# Nanobody design against biotin carboxyl carrier protein

The target is the biotin carboxyl carrier protein of acetyl-CoA carboxylase from unclassified Bacillota.

Target sequence: MKTKKIKKIMKAFERSSLDQLDITYKKMSIHMQKPQTVHDFSCEKKQEDPISPKCEPTWIHSPLVGTLYLKTTFDSEPMAFIGKRVQKNDIVCIIETMKVFNEIKSPIDGVIVEINVADGCMVEYHQPLVAVRCDD

Starting nanobody, numbered sequentially along its chain: QVQLQESGGGLVQAGGSLRLSCAASGSTYSIKYTGWYRQAPGKEREQVAGIDSDGEPRYADSVKGRFTISRDNDTVYLQMNSLKPEDTAVYYCAAAENTLLPREPNMDYWGQGTQVTVSS

All structures and binding effects here are predicted by computation, not measured.

## Round 1

The binder's Leu100, in CDR3, rests against target Phe101. How does p.Leu100Tyr rate as a change to binding?

Beneficial, by prediction, and it is carried forward. Tyrosine keeps that contact and hydrogen-bonds to target Glu103, probably suiting a spot where hydrophobic surface meets an acidic group.

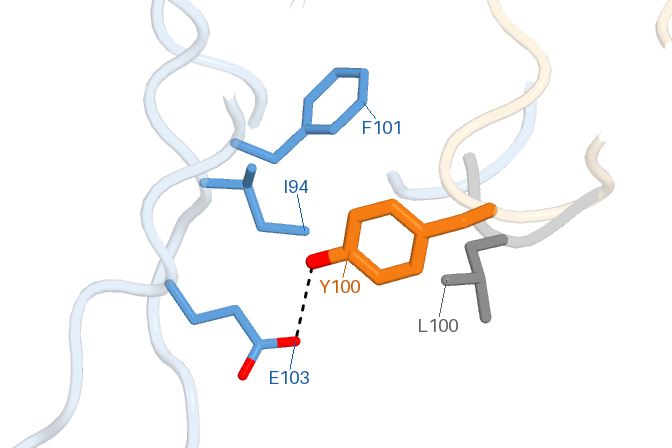
p.Leu100Tyr near target Ile94, Phe101 and Glu103 (blue), with the old side chain (gray) overlaid on the new (orange). In every panel, a dashed line is a polar contact in that particular model; only those that persist from model to model count as bonds in the text.

## Round 2

In CDR3, Thr99 has no steady target contact, while Pro102 touches target Thr73. How would p.Thr99Glu + p.Pro102Thr fare against the running best?

Better, as modelled, and both are kept. The binder's Glu99 finds no steady partner, but Thr102 hydrogen-bonds to the backbone of target Thr72 through both backbone and side chain. Proline lacks a backbone NH, so replacing it may help, though neither mutation is tested alone.

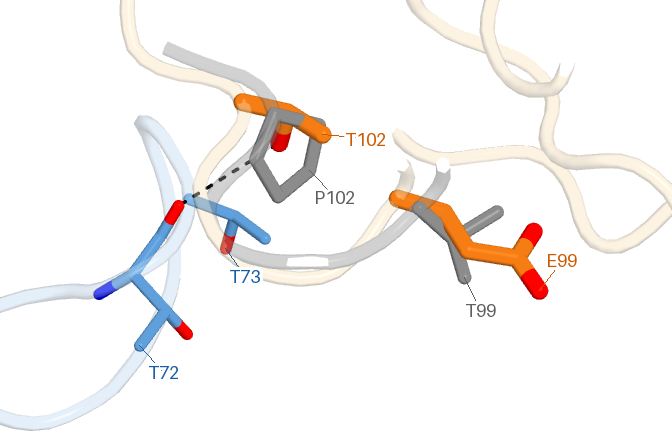
p.Thr99Glu + p.Pro102Thr with target Thr72 and Thr73.

## Round 3

CDR3's Asp108 forms a salt bridge with target Lys99. Does the p.Asp108Ser variant retain less affinity?

No, predicted affinity is about the same, and the running best stands. The bridge disappears, as does the side-chain hydrogen bond from binder Thr102, suggesting that neither is essential.

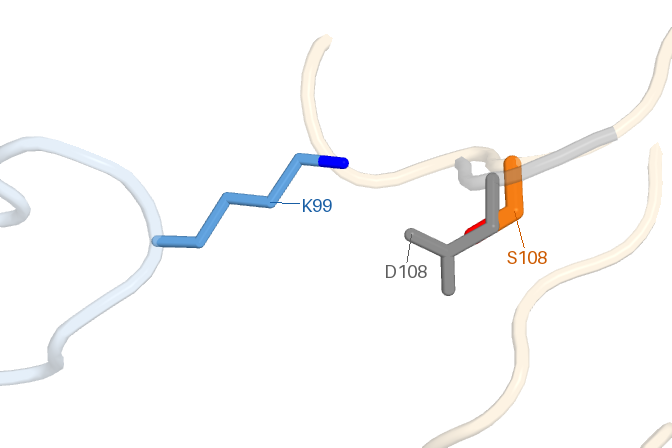
p.Asp108Ser beside target Lys99.

## Round 4

CDR3's Leu101 nestles among target Tyr69, Thr72, Glu96 and Phe101. Is p.Leu101Tyr favourable for binding?

No, the prediction is unfavourable, so leucine stays. The new tyrosine reaches target Ile94 and hydrogen-bonds to Glu103, while binder Tyr100 loses those same interactions and its contact with target Phe101. The larger ring seems to displace its neighbour.

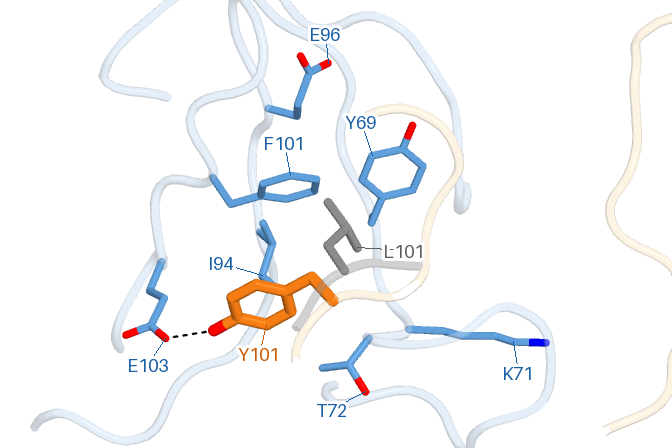
p.Leu101Tyr among target Tyr69, Thr72, Ile94, Phe101 and Glu103.

## Round 5

Would p.Leu101Glu, replacing the same leucine beside target Tyr69, Glu96 and Phe101, beat the running best?

Probably not; it is predicted to fall far short and is dropped. No reliable bound structure emerges. A carboxylate plausibly fits poorly between aromatic rings and another acid.

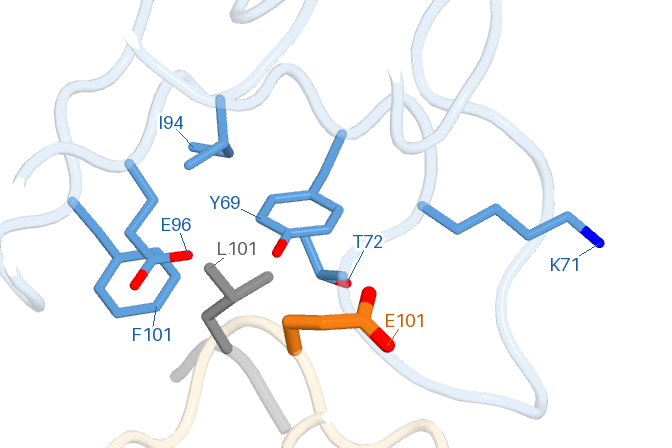
p.Leu101Glu among target Tyr69, Thr72, Glu96 and Phe101.

## Round 6

The binder's Thr102 hydrogen-bonds to the backbone of target Thr72. Does p.Thr102Tyr enhance affinity?

No, computed affinity is greatly diminished, and threonine stays. Tyrosine keeps the backbone pairing and touches target Thr73, but the side-chain hydrogen bond goes and binder Pro105 moves against the target. The bulky ring may force the loop to rearrange.

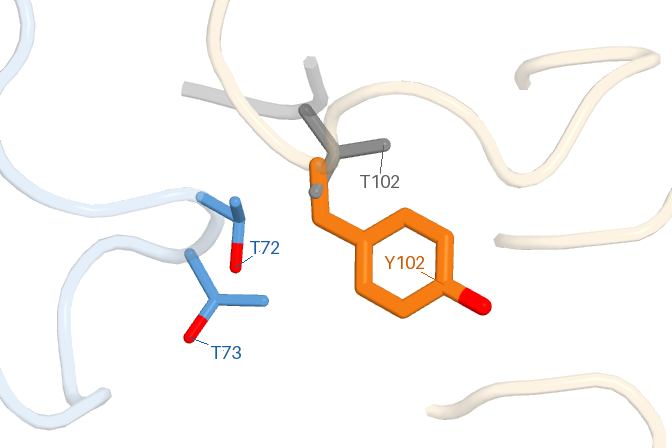
p.Thr102Tyr beside target Thr72 and Thr73.

## Round 7

CDR1's Tyr33 grazes target Phe74, while binder Tyr100 touches target Ile94 and Phe101 and hydrogen-bonds to Glu103. How does p.Tyr33Val + p.Tyr100Phe rate?

Very harmful, by prediction, so neither is kept. Valine has no steady contact, and phenylalanine still meets target Phe101 and Glu103 but lacks the hydroxyl for the hydrogen bond. Either mutation could be responsible.

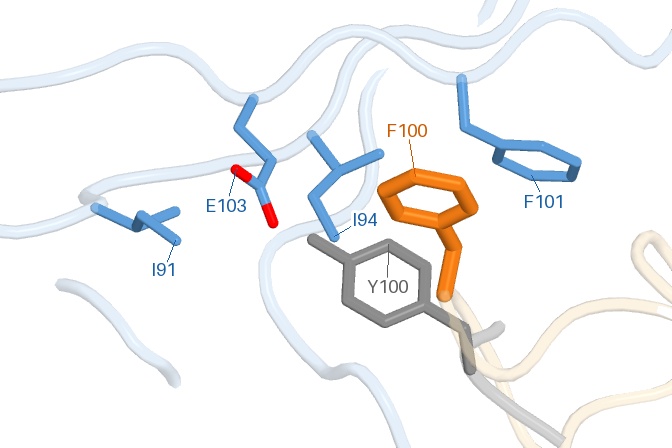
p.Tyr100Phe near target Ile94, Phe101 and Glu103.

## Round 8

CDR3's Met107 makes no lasting contact with the target. How would a binder carrying p.Met107Glu fare?

Far worse than the running best, as modelled, and methionine stays. The variant cannot be placed with confidence. Contacts do not explain this, though methionine might support the loop's shape.

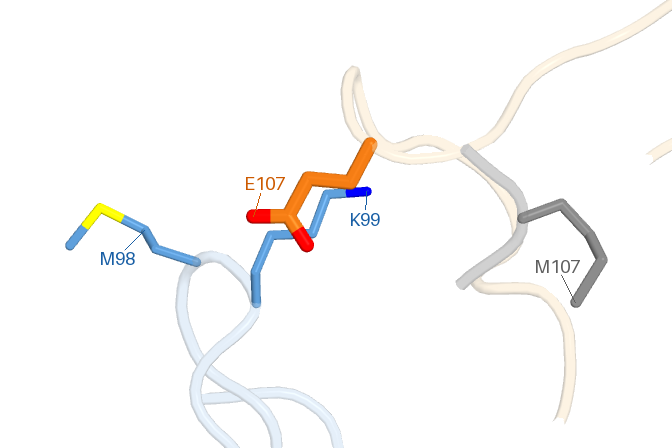
p.Met107Glu overlaid on the earlier pose, near target Met98 and Lys99.

## Round 9

The binder's Tyr33 only brushes target Phe74. Does the p.Tyr33Ala variant retain less affinity?

Yes, far less is predicted, and it is discarded. No convincing complex forms. So light a contact hardly explains the loss; the ring may instead brace the binder's own loops.

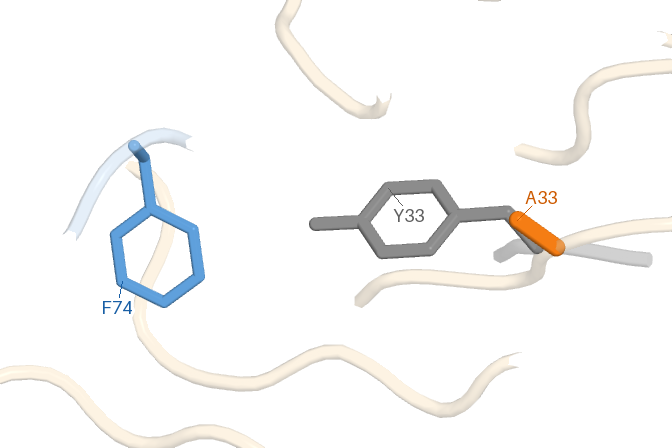
p.Tyr33Ala beside target Phe74.

## Round 10

In CDR3, Asn98 leans on target Phe101, and Asn106 skims target Tyr69, Glu96 and Phe101. Is p.Asn98Gly + p.Asn106Gln favourable?

No, it is predicted to be strongly unfavourable, and the pair is dropped. The binding arrangement becomes uncertain. Glycine removes a contacting side chain and may loosen the loop, but this round cannot separate the mutations.

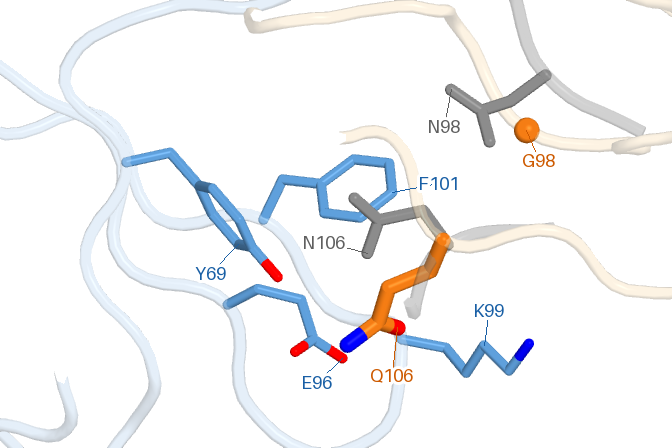
p.Asn98Gly + p.Asn106Gln overlaid on the earlier pose, near target Tyr69, Glu96 and Phe101.

## Round 11

Would p.Tyr33Asn, replacing the binder ring that lightly touches target Phe74, beat the running best?

Probably not; it is expected to fall far short, so tyrosine stays. No dependable pose emerges. A polar replacement fails like alanine, suggesting that the ring's bulk matters.

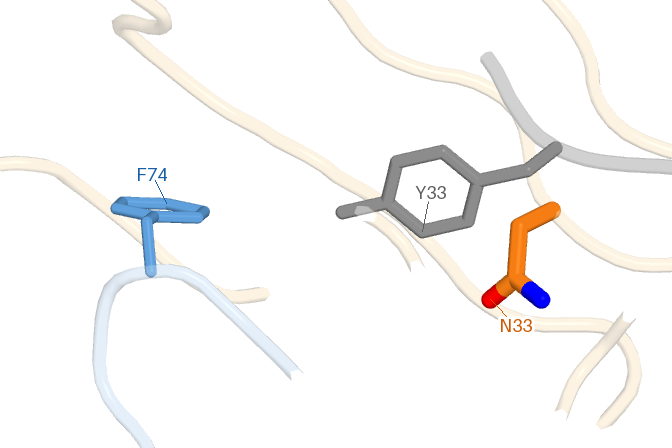
p.Tyr33Asn beside target Phe74.

## Round 12

The binder's Asn106 only just reaches target Tyr69, Glu96 and Phe101. Does p.Asn106Gln alone enhance affinity?

Yes, predicted affinity is enhanced, and this becomes the running best. Glutamine hydrogen-bonds to target Tyr69 and lies against it and Phe101, probably thanks to its extra methylene. That points to p.Asn98Gly as the problem in round 10.

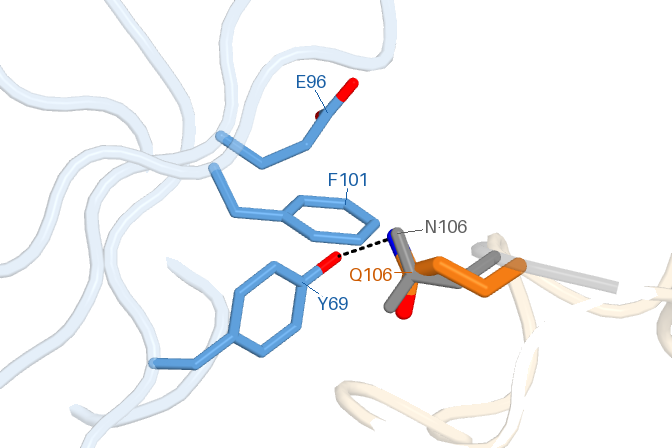
p.Asn106Gln with target Tyr69, Glu96 and Phe101.

## Round 13

The binder's Gln106 now hydrogen-bonds to target Tyr69 and touches Phe101. How does p.Gln106Phe rate?

Very harmful, by prediction, and glutamine stays. The model settles on no trustworthy complex. Phenylalanine cannot supply the hydrogen bond and may be too bulky.

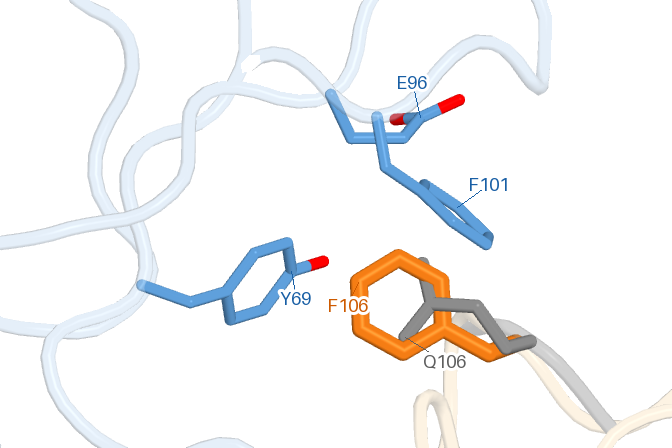
p.Gln106Phe overlaid on the earlier pose, near target Tyr69, Glu96 and Phe101.

## Round 14

The binder's Leu101 still contacts target Tyr69, Thr72, Glu96 and Phe101. How would p.Leu101Arg fare?

Far worse, as modelled, and it is set aside. No reliable placement is found. With both charges failing and tyrosine falling short, the site appears to prefer a compact hydrophobic side chain.

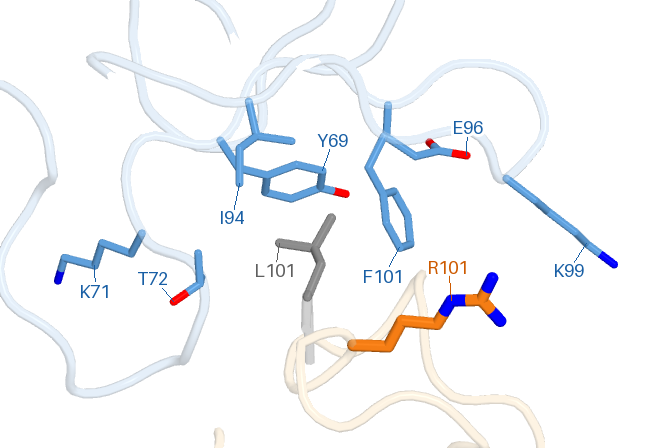
p.Leu101Arg overlaid on the earlier pose, among target Tyr69, Thr72, Glu96 and Phe101.

## Round 15

The binder's Tyr100 and Gln106 hydrogen-bond to target Glu103 and Tyr69, respectively. Does the p.Tyr100Leu + p.Gln106His variant retain less affinity?

Yes, computed affinity is far lower, and neither is kept. Leucine touches target Ile94 and Phe101 but loses Glu103. Histidine stays against target Tyr69 and Phe101 but hydrogen-bonds to Glu96 instead. The original bonds probably matter, though each mutation's share is unknown.

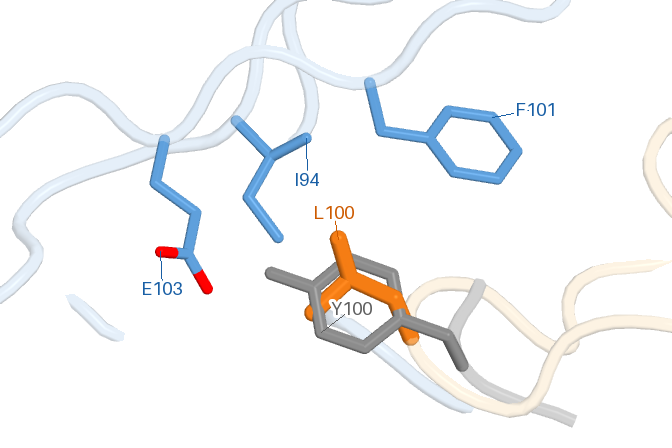
p.Tyr100Leu near target Ile94, Phe101 and Glu103.

## Round 16

The binder's Thr102 pairs backbone to backbone with target Thr72. Would p.Thr102Val beat the running best?

Probably not; it is predicted to fall short, so threonine stays. The similarly sized valine keeps the pairing and adds contact with target Thr73. A hydroxyl may suit this polar spot better, but the contacts leave the loss unexplained.

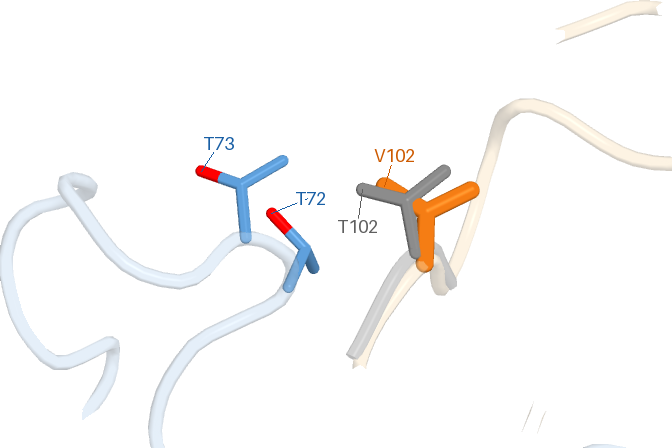
p.Thr102Val beside target Thr72 and Thr73.

## Round 17

CDR2's Arg58 lies along target Thr73, Phe74 and Asp75, hydrogen-bonding to Thr73 and forming a salt bridge with Asp75. Binder Thr102 pairs with target Thr72. Does p.Arg58Ala + p.Thr102Val enhance affinity?

No, predicted affinity is greatly diminished, and the pair is dropped. Valine keeps the backbone pairing, while alanine touches target Phe74 and Asp75 without either polar interaction. The loss exceeds that from valine alone, suggesting that arginine contributes.

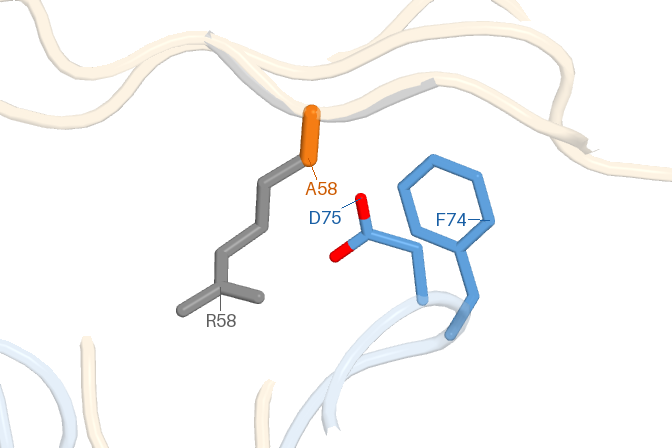
p.Arg58Ala near target Phe74 and Asp75, with the old binder overlaid on the new pose.

## Which design is best overall?

It carries p.Thr99Glu + p.Leu100Tyr + p.Pro102Thr + p.Asn106Gln and is predicted to bind far better than the start, with moderate confidence in its modelled interface.

Final sequence: QVQLQESGGGLVQAGGSLRLSCAASGSTYSIKYTGWYRQAPGKEREQVAGIDSDGEPRYADSVKGRFTISRDNDTVYLQMNSLKPEDTAVYYCAAAENEYLTREPQMDYWGQGTQVTVSS

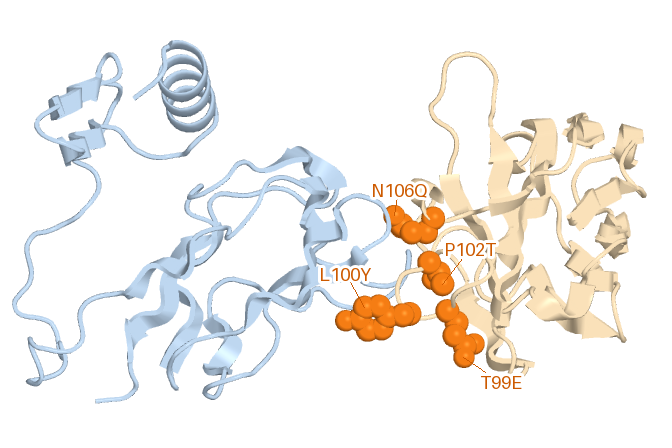
The final complex, with the target pale blue, the binder pale orange and the changed side chains as orange spheres.

## What does this target want from a binder?

The predictions favour a CDR3 that covers the target's strand residues Tyr69, Ile94 and Phe101 and adds hydrogen bonds around them. On the binder, that means a compact hydrophobic Leu101, a Tyr100 whose hydroxyl reaches target Glu103, and a Gln106 long enough to bond to target Tyr69. Binder Asn98 also appears worth keeping.

Along the target's loop from Lys71 to Asp75, they favour the binder's small, polar Thr102 and positively charged Arg58. Binder Arg103 bonds to the backbone of target Lys71 and forms a salt bridge with Asp119, and framework Gln47 touches target Phe74, though neither binder residue is tested.

The predictions disfavour charge at binder position 101 and large rings at 101, 102 or 106. They also disfavour shrinking binder Tyr33 or making Met107 acidic, even though both have little direct contact with the target.